Student: The target is the ICEBs1 excisionase from Eubacteriales, possibly a single domain of it: MDDKVSVKTKEDYPIILTPSHVAEIMGCCSTSATKYINEANLELKRRGLLVNIIKNARIPRDRFFEIYGI

The starting binder is this nanobody: QVQLVESGGGLVQAGGSLRLSCAASGRTSDVFAMGWFRQAPGKERESVAAINRNGGYAHYADSVKGRFTISRDNSKNTVYLQMNSLKPEDTAVYYCAAKVPREGGPSPVSYYWGQGTQVTVSS

Structure prediction before any mutation:
């Protein structure tokens, strides 16, 4: 039987993630997705990485996956 | 708080297939991903595959892409790893893991682990 359903991987997402992308990745609602993005960006800032805080809840894709280990 | 029970391991010839299962119970509402790690003797535990809570996103290690498939059954709170075209280097103890958000501390992720199930691939 075909066990594969339309399952996305990291490479299916653009270089910059929006709350809509993160909601899909984490399996959550938009409000929670925005929270995940904001917490990850705060962690990136705390680590001393030079990240311009992007208004409207945005995060670099590879950094998001690195922070949440997915 | 989250209990994970693996099953389905065993001995199989190279080129064969196995399907691992991991049943989750307890406080699973915070789990944002589940997956599989493996550890061969004398080596570090390594990520194999992960799937998000609704099954719409998955990640695979490069060494298993195209051979292993992770999936979940929402009705049973169970995650599966279908392992095809097995090679002797896939021999390891396979551990189920559940990931939850961590507040505070140096990592935003906490892990829960199962006890592991042995997979042995003979040539």
């Amino acid at each position: 039987m075909d066990d594969k359903v339309s399952v996305k991987t990291k490479e299916d997402y653009p270089i910059i993630l929006t709350p809509s992308h993160v909601a899909e990745i984490m399996g959550c609602c938009s409000t929670s997705a925005t929270k995940y993005i904001n917490e990850a960006n705060l962690e990136l800032k705390r680590r001393g990485l030079l990240v311009n805080i992007i208004k409207n809840a945005r995060i670099p894709r590879d950094r998001f996956f690195e922070i949440y280990g997915i | 708080q989250v209990q994970l029970v693996e099953s389905g391991g065993g001995l199989v010839q190279a080129g064969g297939s196995l399907r691992l299962s991991c049943a989750a119970s307890g406080r699973t509402s915070d789990v944002f991903a589940m997956g599989w790690f493996r550890q061969a003797p004398g080596k570090e535990r390594e990520s194999v595959a992960a799937i998000n809570r609704n099954g719409g996103y998955a990640h695979y290690a490069d060494s298993v892409k195209g051979r292993f498939t992770i999936s979940r059954d929402n009705s049973k709170n169970t995650v599966y790893l279908q392992m095809n075209s097995l090679k002797p280097e896939d021999t390891a103890v396979y551990y189920c893991a559940a990931k939850v958000p961590r507040e505070g501390g140096p990592s935003p992720v906490s892990y829960y682990w199962g006890q592991g199930t042995q997979v042995t691939v003979s040539s």

What is the site like?

Tutor: It combines helical residues, including the target's I25, M26, Y36, E39 and Y68, with loop residues such as K8, G27 and the terminal I70. Numbering is sequential along each chain, not by an antibody scheme. All structures and outcomes here are model predictions, untested by experiment.

Student: What does H59I do? The binder's H59, in CDR2, only grazes the target's I70.

Tutor: It is predicted to be harmful, and the model finds no convincing pose. So slight a contact doesn't explain that.

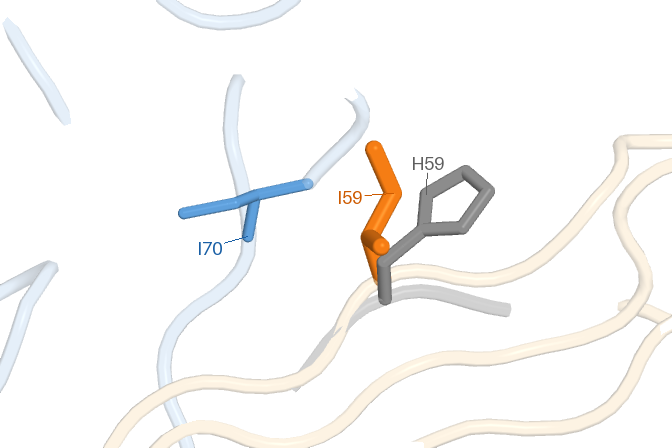
H59I beside the target's I70, with the old side chain gray, the new one orange and target residues blue, as in all the close-ups. These views use one predicted model apiece and draw its polar contacts as dashes; only those that persist from model to model count as bonds in the text.

Student: And Y57K? This CDR2 tyrosine packs against the target's K8, T9, Y13, I25, F65 and I70, and hydrogen-bonds to the I70 backbone.

Tutor: Computed binding goes down, with no reliable placement. Lysine probably cannot replace a broad ring in this partly hydrophobic patch, and it brings positive charge near the target's K8.

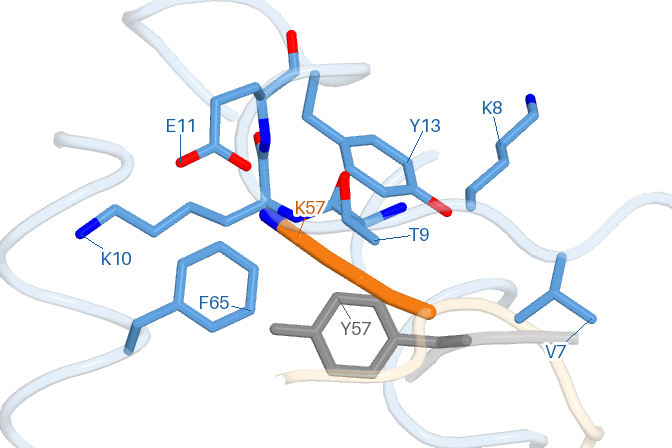
Y57K laid onto the earlier pose, with target residues including K8, Y13 and F65.

Student: In CDR3, P101 rests on the target's Y36. How does P101A fare?

Tutor: It is predicted to be harmless, though no gain, so the starting design stays. Alanine still touches Y36, suggesting that proline's rigidity is dispensable.

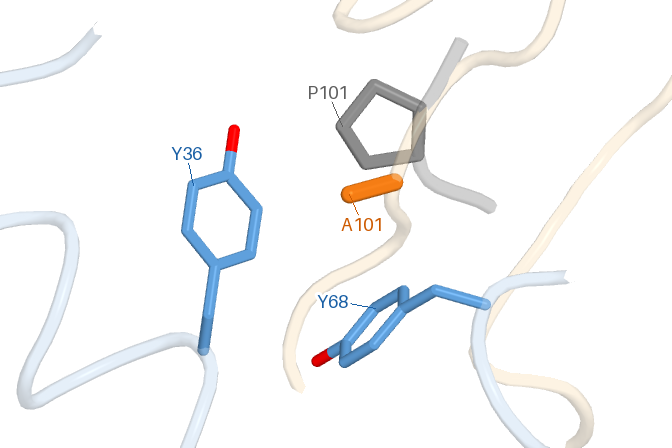
P101A with the target's Y36 and Y68.

Student: What about Y57F, at the ring lying against the target's Y13, I25 and F65?

Tutor: That is a better predicted binder and becomes the best design so far. F57 keeps the packing and adds the target's K10. The hydrogen bond to I70 goes, as do the binder's F32 contacts with Y68 and I70. The ring seems to be what matters, and the hydroxyl may cost more to bury than its bond repays.

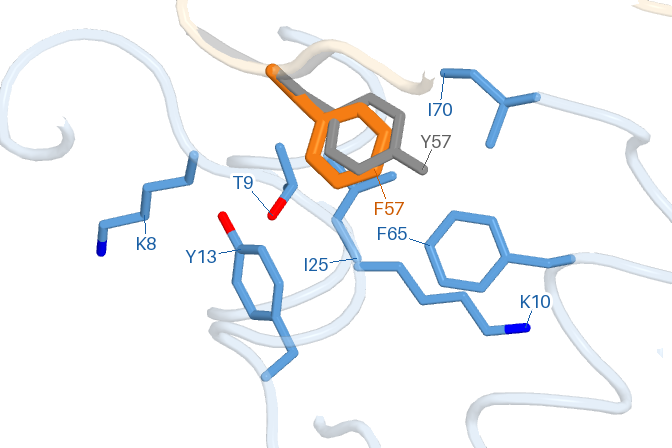
Y57F among the target's K8, T9, K10, Y13, I25, F65 and I70.

Student: N52, in CDR2, hydrogen-bonds to the backbone of the target's E24 and I25 and packs on I25. What happens with N52R?

Tutor: The design is far less likely to bind, by the model, and has no dependable pose. A short amide suits close approach to a backbone, whereas arginine is probably too long.

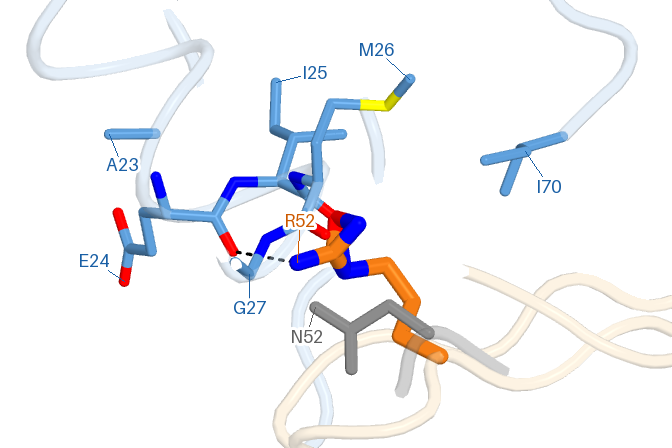
N52R beside the target's A23 to G27 and I70.

Student: Its neighbor R53 lies against the target's G27. What about R53Y?

Tutor: This is predicted to impair binding severely, leaving the placement uncertain. A stiff ring may be unable to follow the surface as arginine's flexible chain does.

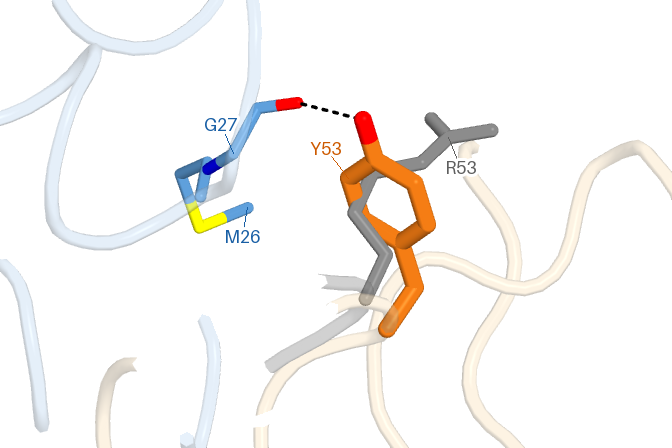
R53Y with the target's M26 and G27.

Student: How does P101F do, replacing the proline on the target's Y36?

Tutor: Computed binding goes up, and the substitution is kept alongside Y57F. F101 packs against the target's K35, Y36, E39 and Y68. The binder's F32 also gains Y36 and Y68, and N52 gains M26. The ring likely fills space that proline and alanine leave empty, completing an aromatic cluster.

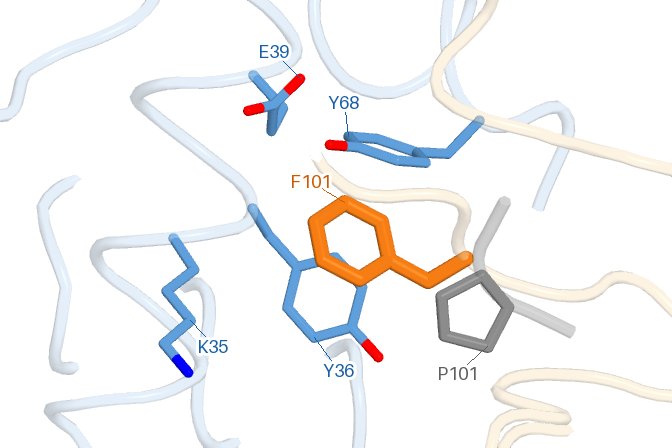
P101F against the target's K35, Y36, E39 and Y68.

Student: So F32, in CDR1, now touches the target's M26, Y36 and Y68. What does F32S do?

Tutor: It gives a poorer predicted binder. Serine merely brushes M26, and the binder's F101 picks up M26 while losing K35 and E39. A small polar residue probably leaves a gap in the cluster.

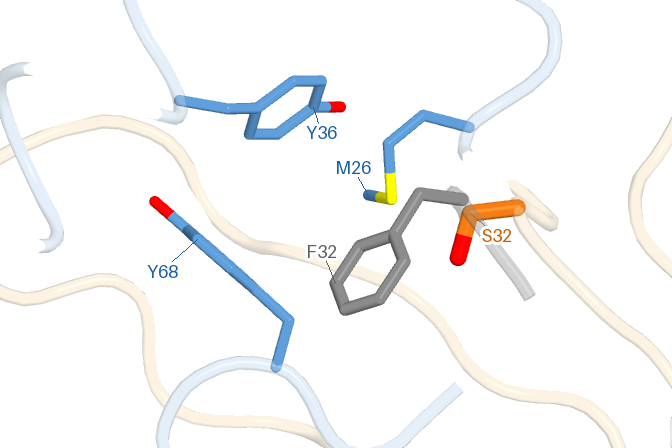
F32S with the target's M26, Y36 and Y68.

Student: E103, in CDR3, packs against the target's E39, close to a like charge. And E103N?

Tutor: It is predicted to be harmful. N103 has no lasting target contact, and the binder's F32 loses Y36 amid other shifts. Any relief from repulsion is apparently outweighed, perhaps by lost packing.

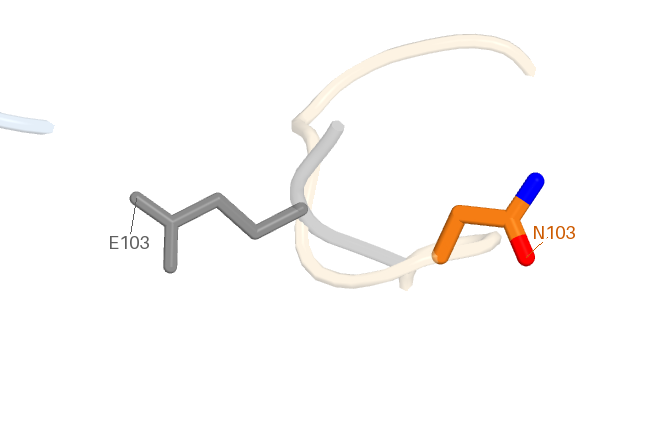
E103N, with the old binder laid onto the new pose and no target residue near enough to draw.

Student: What of R102L? That CDR3 arginine only skims the target's E39.

Tutor: Computed binding falls. Leucine makes no steady contact, and the binder's F32 loses both target tyrosines. Arginine may offer a loose attraction to E39 or support the loop's shape.

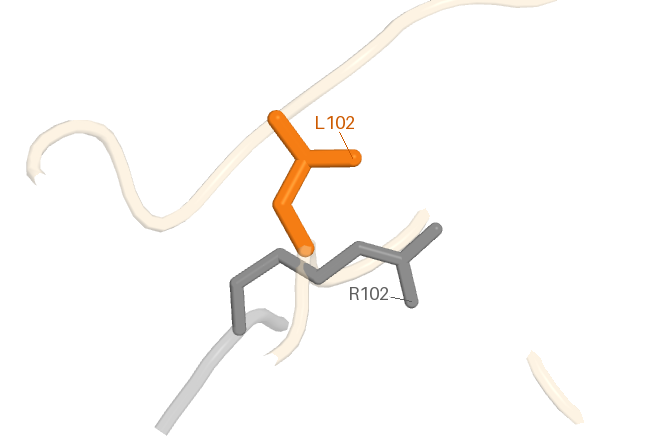
R102L, with no target residue within drawing range.

Student: G56, in CDR2, forms a backbone-to-backbone hydrogen bond with the target's K8. How about G56I?

Tutor: The model rates it less likely to bind. The bond survives and isoleucine adds packing on the target's E24, so the contacts don't explain the decline. A branched residue may strain a turn suited to glycine.

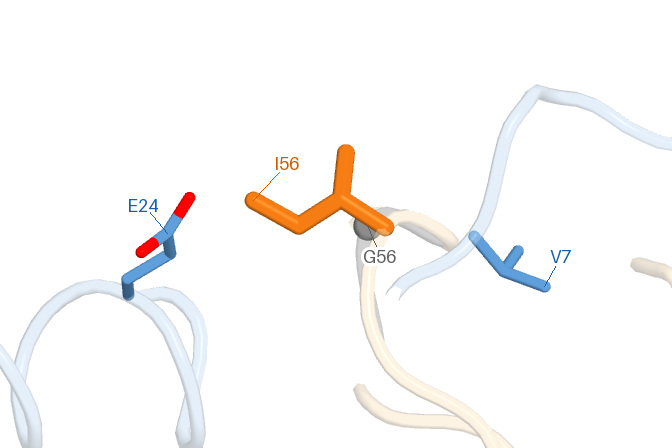
G56I with the target's V7 and E24.

Student: In the best design so far, R53 touches the target's G27 and hydrogen-bonds to Y36. What does R53G do?

Tutor: It is predicted to impair binding. Glycine loses both interactions and only grazes the target's M26. With the tyrosine result, this suggests the position needs flexible, polar reach.

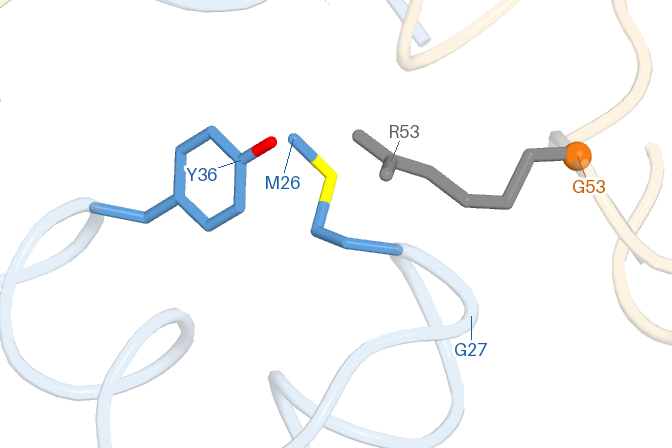
R53G with the target's M26, G27 and Y36.

Student: V109, in CDR3, sits on the target's Y68. And V109I?

Tutor: That is a poorer predicted binder. Isoleucine still touches Y68, but the binder's F32 loses Y36 and Y68. The extra carbon may disturb the cluster, though R102L shows the same shift, so the cause is uncertain.

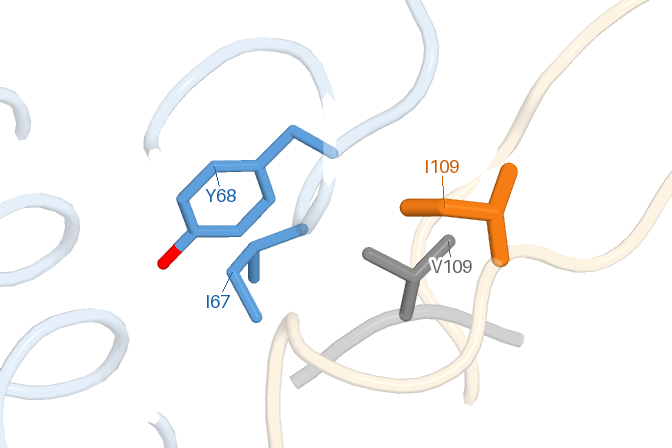
V109I with the target's I67 and Y68.

Student: The backbone of G104, in CDR3, hydrogen-bonds to the target's E39. What happens with G104L?

Tutor: Computed binding goes down. L104 has no persistent contact, and the binder's F101 loses K35. Glycine probably permits a loop shape that leucine resists.

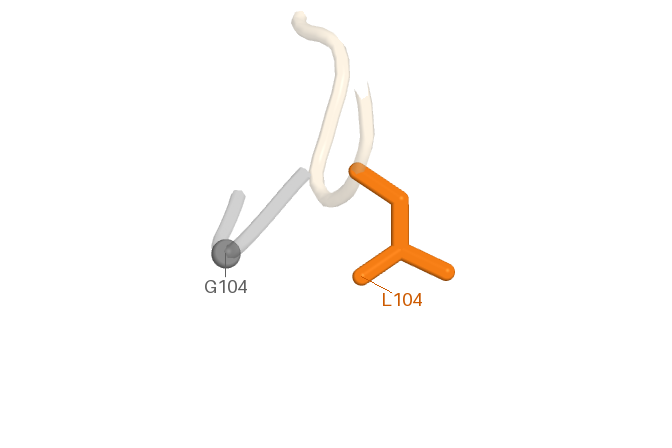
G104L, with the old binder laid onto the new pose and no target residue close enough to show.

Student: K99, in CDR3, hydrogen-bonds to the backbone of the target's G69. How does K99F fare?

Tutor: It is predicted to be helpful and joins the best design so far. F99 trades that bond for packing on G69 and I70, while the binder's A33 loses I70. Covering the target's tail with a ring may be worth more than holding a charge against it.

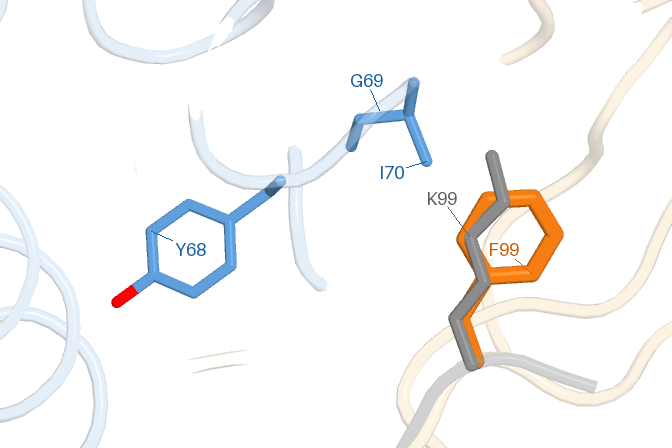
K99F with the target's Y68, G69 and I70.

Student: G105, in CDR3, has no steady target contact. What about G105L?

Tutor: Computed binding is essentially unchanged, so it isn't kept. L105 hydrogen-bonds to the target's R46 through its backbone, while the added side chain seems to contribute little.

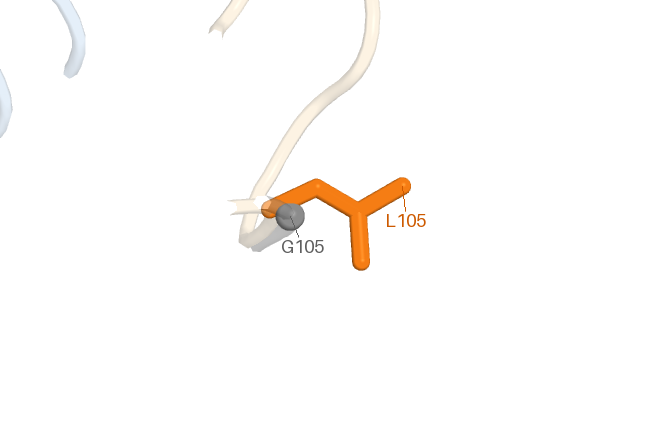
G105L, with no target residue near enough to appear.

Student: And P106E? This CDR3 proline's backbone hydrogen-bonds to the target's R46.

Tutor: It is predicted to be harmless but no better, and isn't kept. E106 only brushes the target's E43 and R46, and the binder's R53 loses its bond to Y36. No salt bridge forms, perhaps because E43 offsets the attraction to R46.

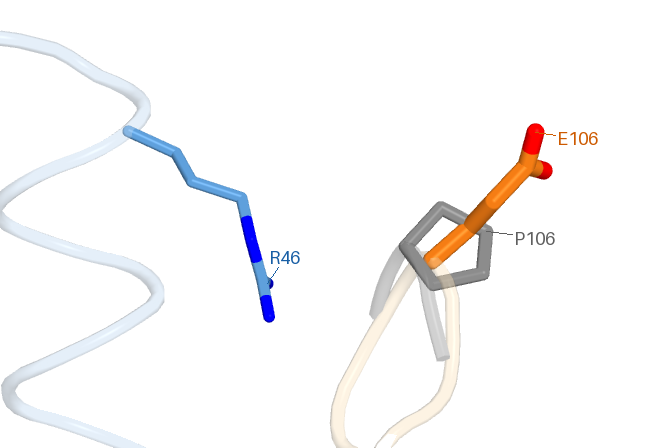
P106E with the target's R46.

Student: Which design is best overall?

Tutor: The one carrying Y57F, P101F and K99F, a far better predicted binder than the start, with a confidently modelled interface: QVQLVESGGGLVQAGGSLRLSCAASGRTSDVFAMGWFRQAPGKERESVAAINRNGGFAHYADSVKGRFTISRDNSKNTVYLQMNSLKPEDTAVYYCAAFVFREGGPSPVSYYWGQGTQVTVSS

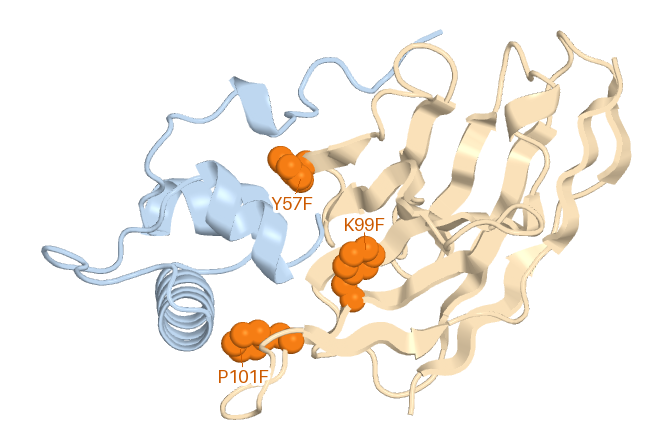
The final complex, with the target pale blue, the binder pale orange and the changed side chains as orange spheres.

Student: What does this target want from a binder?

Tutor: The predictions favor aromatic rings in three areas. The binder's F57 covers the patch around the target's Y13, I25 and F65. F32 and F101 share the target's Y36 and Y68, with P108 and V109 also against Y68. F99 covers G69 and I70.

Around these, they favor polar contacts: a short N52 against the target's E24 and I25 backbone, a long R53 reaching Y36, and the backbones of G56 and A58 bonding to K8. They also favor keeping the binder's H59, R102 and E103, the last forming a salt bridge with the target's K35 in the final model.

The things to avoid are lysine at binder position 57, shrinking F32, and replacing N52 with arginine or R53 with tyrosine or glycine. Added bulk is disfavored at G56, G104 and V109, while the substitutions at 105 and 106 make little difference. Hydrophobic side chains appear to pay off where there is target surface for them to cover without upsetting the neighboring contacts.